# Substitutions in a minibinder against a Streptomyces pentapeptide repeat protein

The starting design was a 74-residue minibinder that laid two helices across loops of its target, a pentapeptide repeat-containing protein from Streptomyces. All structures and binding outcomes here were computed, and none has been measured.

Target: MPTDPRAAAALRAWADGTDTYLDVVRLDLSATDLSGADIALGLLCEADLRRARLIDTDLYRAHLEGAALDEADLTGATHDTASPARTWRPGSPTGERTSRP

Starting binder: SEARREEIRRDLKETLDGLYDEYMERVRDVRENAPEGERERLIRELIEETVDKIREAGAEFERKKREWKAEQAQ

On helix 1, L12 and L16 covered target T20, Y21 and L41, while D17 and D21 formed salt bridges with target R61. Binder Y20 lay against target R61 and H63. On helix 2, I47, V51 and I54 ran from target C45 and E65 across L43 to Y21. Binder R55 paired with target D23, and binder E62 sat near the similarly charged target D19.

Each mutant was made from the incumbent, the best design so far, and compared with it.

## Y20->F and V51->A

The predicted effect of Y20->F with V51->A was negative. Y20 had hydrogen-bonded to the backbone of target T81, and V51 had rested on target L43. The pair removed a hydroxyl and some nonpolar bulk. Either loss could have mattered, but the mutant could not be placed reliably.

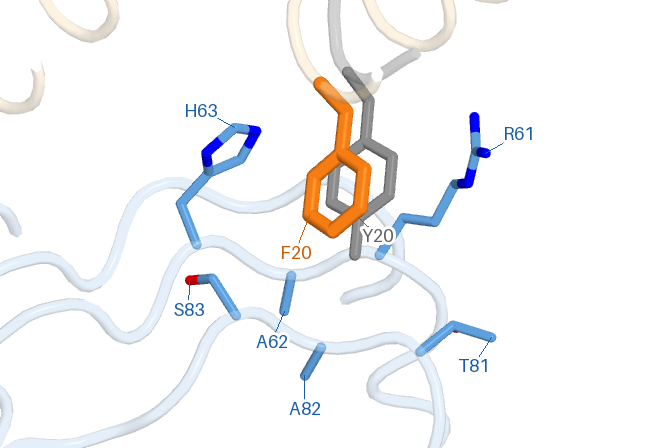
Y20->F near target R61, H63 and T81, with the old side chain gray, the new one orange and target residues blue. Throughout, dashed lines are the polar contacts of just the one model drawn; the text goes by what most predictions agree on, which may be fewer bonds.

## I47->M

I47->M had a positive predicted effect and was carried forward. On helix 2, methionine kept isoleucine's contacts with target C45 and E65 and added E46, probably because its longer, flexible chain reached farther. Elsewhere, binder R55 left target V25, and binder E62 no longer sat near target D19.

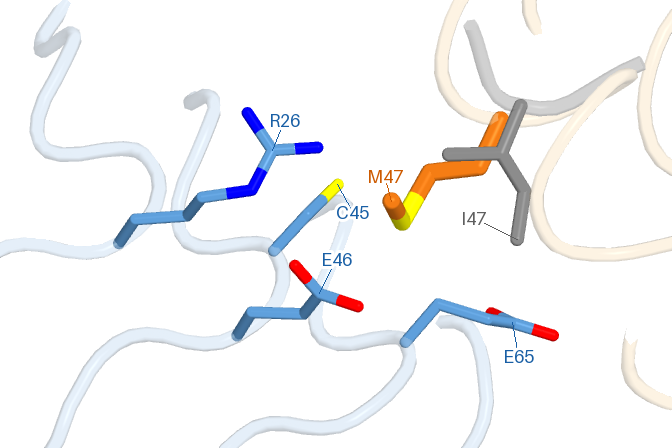
I47->M beside target C45, E46 and E65.

## L12->F and I54->V

For L12->F with I54->V, the predicted effect was positive, and both entered the incumbent. Position 12 switched from target T20 to Y21, which binder L16 ceased to touch. The smaller V54 kept target Y21 and L43 but lost H63 and a backbone hydrogen bond to Y21. Binder F61 settled on target T20. Contact between aromatic rings may have helped, though neither substitution was tested alone.

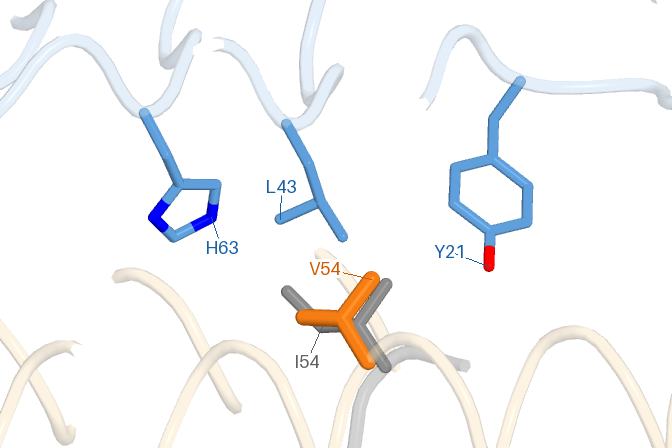
I54->V among target Y21, L43 and H63.

## Y23->E and M47->S

Combining Y23->E and M47->S gave a strongly negative predicted effect. Both old side chains had met target E65, the tyrosine through a hydrogen bond. No dependable pose emerged, but glutamate might have repelled E65, and serine was probably too short to replace methionine's packing.

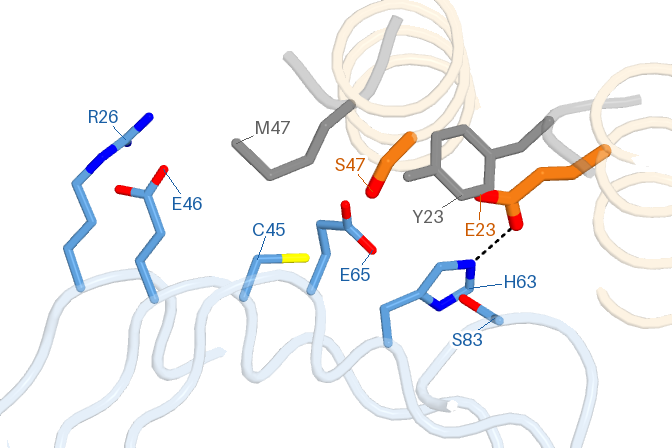
Y23->E and M47->S with target C45, E46 and E65.

## Y20->H and R55->V

With Y20->H and R55->V, the predicted effect was sharply negative. Histidine still touched target R61 but lost tyrosine's other packing and its hydrogen bonds to the backbone of target T81, A82 and S83. Valine exchanged the salt bridge to target D23 for contact with V25. The binder shifted, perhaps because each helix had lost a polar anchor.

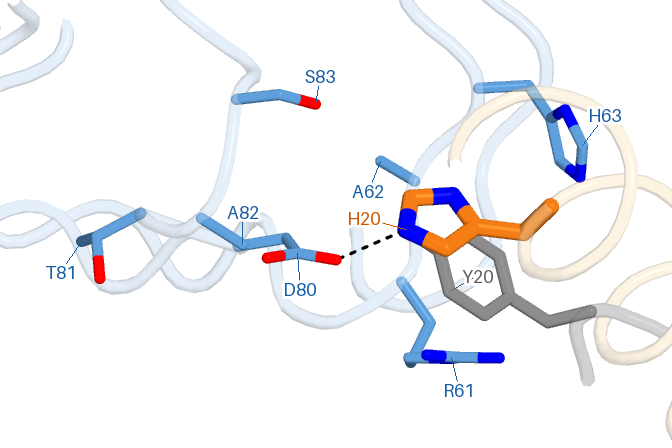
Y20->H beside target R61, H63 and D80 through S83.

## L16->Q and E62->Q

L16->Q with E62->Q was about neutral in predicted effect, and neither was kept. Q16 lay on target L41 as leucine had. Q62 removed the negative charge near target D19 and hydrogen-bonded to the T18 backbone, while binder V51 lost target L43. The changes may have been harmless individually or may have offset each other.

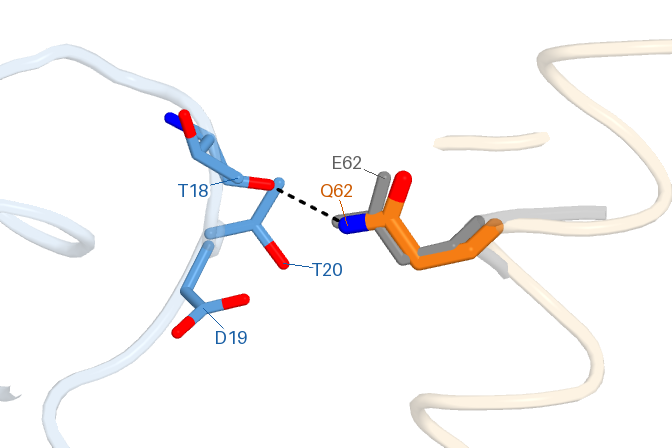
E62->Q next to target T18, D19 and T20.

## V54->L and G58->N

V54->L and G58->N together produced a large negative predicted effect. Leucine kept target L43 but traded Y21 for H63. Asparagine pressed against target Y21, which glycine had only grazed, and binder V51 came off target L43. Enlarging two residues one helical turn apart may have crowded this face of helix 2.

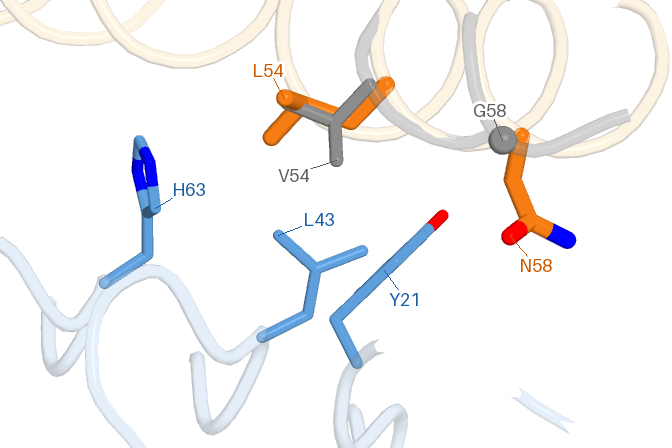
V54->L and G58->N facing target Y21, L43 and H63.

## D17->W and Y20->Q

The predicted effect of D17->W plus Y20->Q was strongly negative. Both original residues had engaged target R61, one through a salt bridge and the other through packing. Losing the charge and the tyrosine ring while adding bulk at 17 could have disrupted that site, although the mutant's placement was too uncertain to tell.

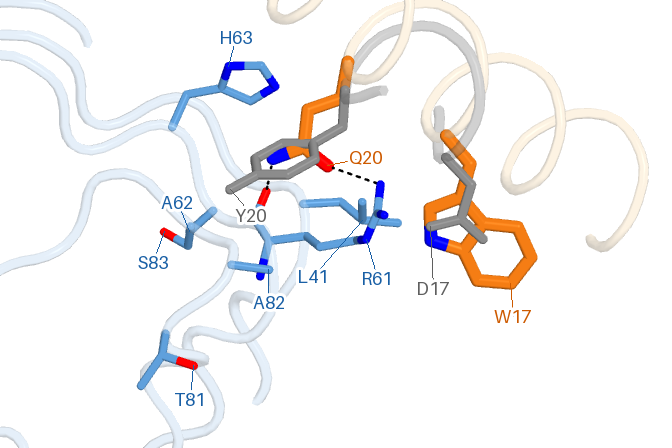
D17->W and Y20->Q near target L41, R61 and H63.

## Y20->R and K65->R

Pairing Y20->R with K65->R had a heavily negative predicted effect. R20 gained salt bridges to target E65 and D80 and hydrogen bonds to the R61 and A62 backbone. However, it gave up tyrosine's bonds to target T81 through S83 and brought positive charge beside R61, which may have outweighed those gains. Binder position 65 only skimmed the target before and after.

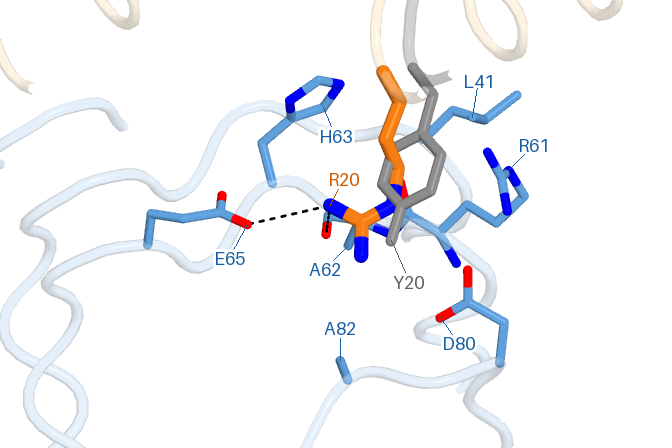
Y20->R among target R61, H63, E65 and D80.

## R31->V and M47->H

For R31->V with M47->H, the predicted effect was large and negative. V31 lost arginine's faint contact with target P84, and H47 kept target C45 and E65 but lost E46. Salt bridges from binder R44 and E48 to target E46 and R26 also disappeared, suggesting a disturbance around position 47, though its share was not isolated.

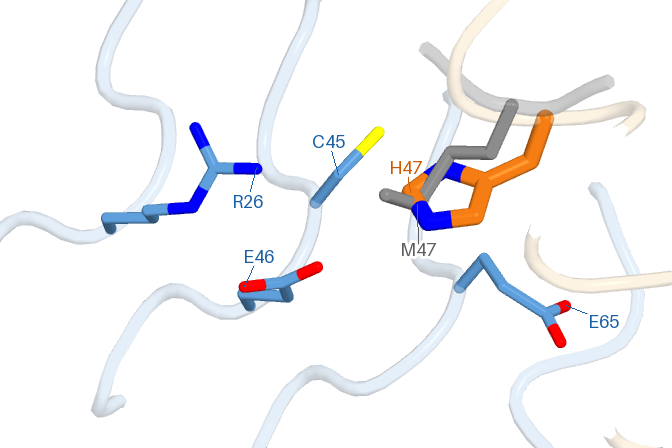
M47->H beside target R26, C45, E46 and E65.

## L16->V

L16->V alone had a strongly negative predicted effect. Valine still touched target L41, and binder E62 gained a hydrogen bond to target T20, so the contacts did not explain the result. Valine is shorter and less suited to helices than leucine or the glutamine tolerated earlier, which may have mattered.

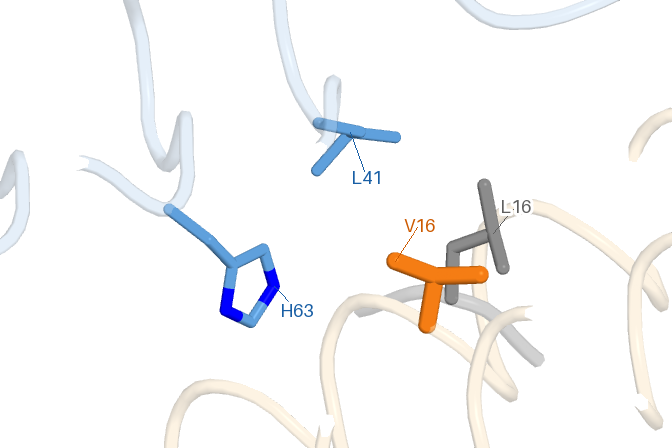
L16->V near target L41 and H63.

## D17->N and F61->H

The predicted effect of D17->N with F61->H was strongly positive, and this mutant became the incumbent. N17 replaced the salt bridge to target R61 with a hydrogen bond, retaining the backbone bond there and the contact with target L41. Binder position 61 went from resting on target T20 to hydrogen-bonding with both the side chain and backbone of D19.

Binder R5 and R9 also closed on target D19, R5 forming a salt bridge, while binder E62 was no longer near it. This polar network plausibly suited the aspartate, but the credit could not be divided between the substitutions.

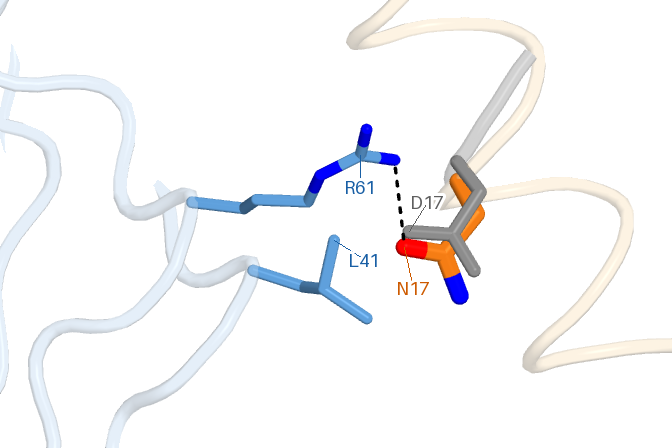
D17->N beside target L41 and R61.

## Y20->H and R55->F

Y20->H with R55->F was sharply negative in predicted effect. In the new incumbent, Y20 hydrogen-bonded to target D80. Histidine bonded instead to target H63 and the R61 backbone, still lying against both residues. F55 lost the salt bridge to target D23 and merely brushed Y21. The new bonds apparently could not replace the links to two aspartates.

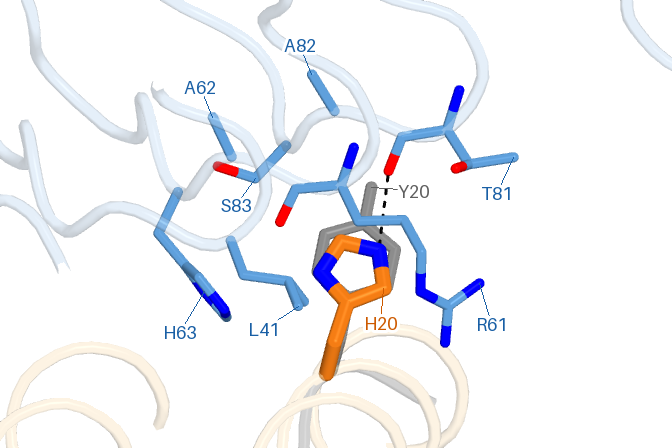
Y20->H with target R61, A62 and H63.

## L16->Q and G58->D

Together, L16->Q and G58->D had a large negative predicted effect. Q16 again retained target L41, and D58 met target Y21 more fully than glycine had. Binder R5 and R9 lost target D19. Since glutamine had been tolerated in another pairing, added bulk or charge at 58 seemed the likelier cause.

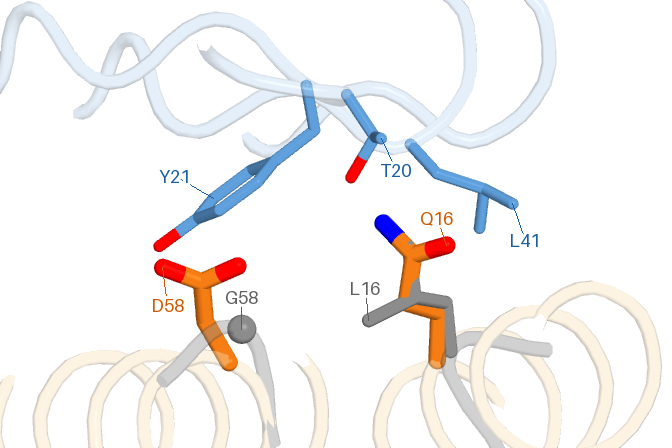
L16->Q and G58->D near target T20, Y21 and L41.

## F12->Q

The predicted effect of F12->Q was negative. Glutamine hardly reached target Y21, against which phenylalanine had lain. Binder L16 and V54 gained contacts with that tyrosine, but binder R5, H61 and K65 each lost one with target D19. The aromatic ring may therefore have also steadied the neighboring polar network.

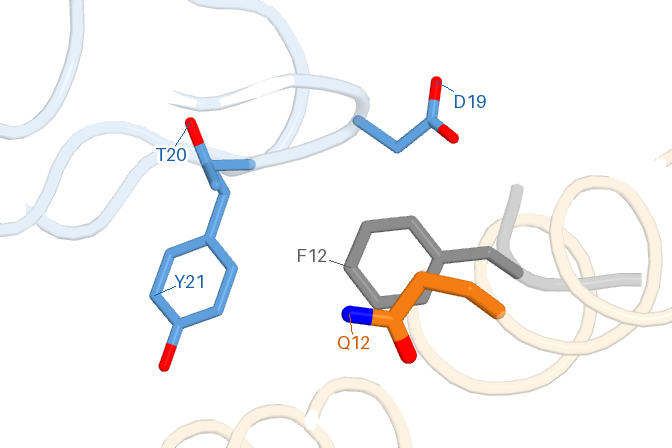
F12->Q beside target D19, T20 and Y21.

## K65->R

On its own, K65->R gave a negative predicted effect. Lysine had hydrogen-bonded to the backbone of target T18 and D19, whereas arginine made only glancing contact with that loop. Binder R5, R9 and H61 also lost contacts with target D19. With charge unchanged, lysine's compact tip probably fitted better.

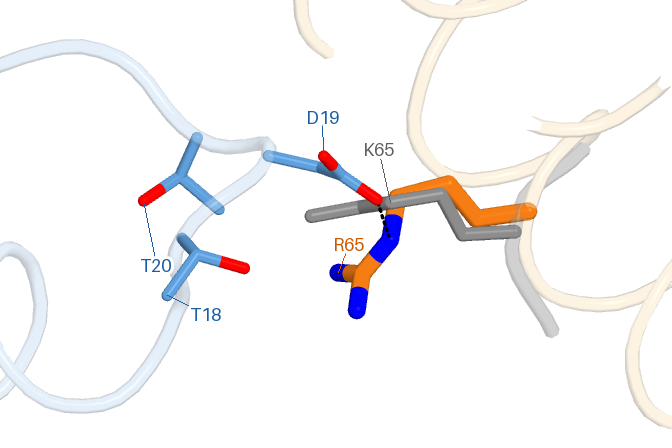
K65->R next to target T18, D19 and T20.

## R44->E and M47->Y

With R44->E and M47->Y, the predicted effect was heavily negative. R44 had paired with target E46 despite lying near the positive R26, and M47 had covered target C45, E46 and E65. The mutant had no trustworthy pose, leaving repulsion from E46 and a poorly fitting ring as possible explanations.

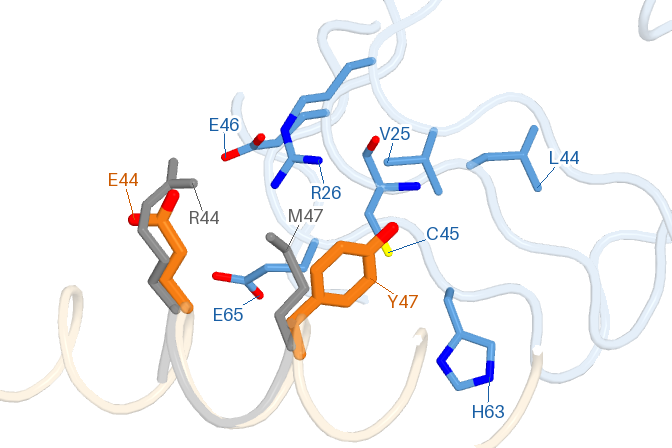
R44->E and M47->Y near target R26, C45, E46 and E65, with the mutant laid onto the incumbent's pose.

## R9->M and R55->Q

R9->M plus R55->Q produced a strongly negative predicted effect. M9 left target D19 and scarcely met T20. Q55 lost the salt bridge to target D23, instead touching V25 and hydrogen-bonding to R26. The binder moved, separating its R5 from target D19 and its L16 from target L41. One or both arginines may have helped align it on the target's aspartates.

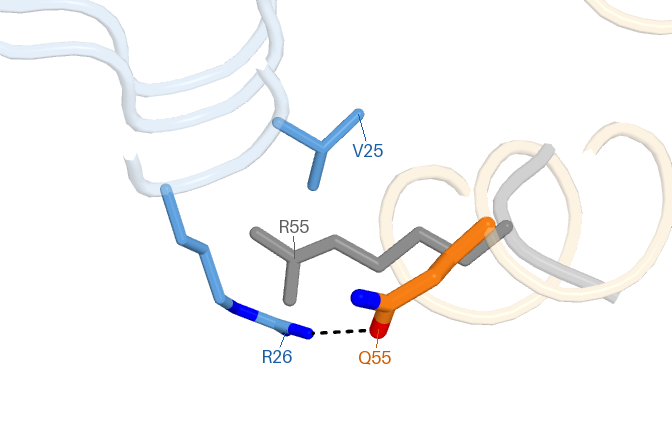
R55->Q near target V25 and R26, with the old binder laid onto the new pose.

## R5->N and Y20->E

The predicted effect of R5->N with Y20->E was large and negative. N5 lost the salt bridge to target D19 and found no stable partner. E20 touched target R61 and hydrogen-bonded to H63, but lost the bond to D80, which its charge might have repelled. Binder R9, N17 and M47 also lost contacts.

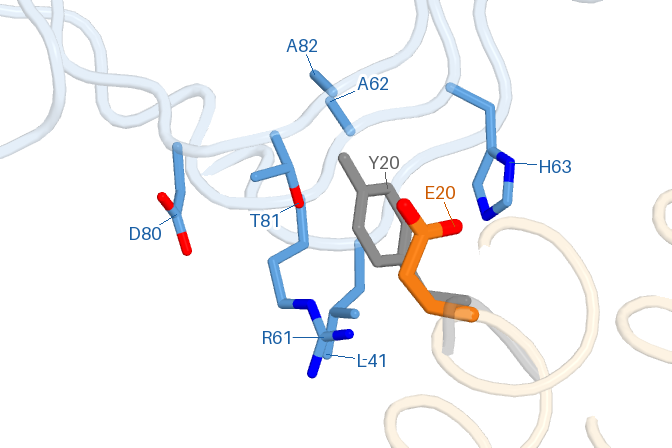
Y20->E among target R61, H63 and D80.

## Final design: L12->F, D17->N, I47->M, I54->V and F61->H

The best design overall carried these five substitutions. Their combined predicted effect was strongly positive relative to the start, and the interface was modelled with confidence.

Final binder: SEARREEIRRDFKETLNGLYDEYMERVRDVRENAPEGERERLIRELMEETVDKVREAGAEHERKKREWKAEQAQ

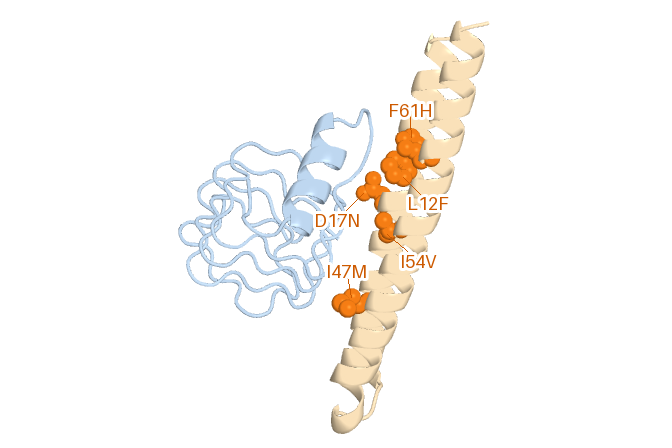
The whole final complex, with the target pale blue, the binder pale orange and side chains that differ from the start as orange spheres.

## What the predictions favored

At the center, the predictions favored closely fitted nonpolar side chains: binder F12 on target Y21, L16 on target L41, and V51 and V54 on target L43. Flexible M47 suited the target's C45, E46 and E65 patch. Binder Y20 combined ring packing on target R61 and H63 with a hydrogen bond to D80. Every mutant replacing it fared worse, although each carried a second substitution.

Around that center, they favored polar partners. Binder R5, R9, H61 and K65 surrounded target D19, and binder N17 and D21 engaged target R61. Binder R44, E48 and R55 formed salt bridges with target E46, R26 and D23, respectively.

Single substitutions argued against glutamine at binder position 12, valine at 16 and arginine at 65. Paired ones suggested, less directly, avoiding bulk at 58, serine or polar rings at 47, and loss of arginine at 55.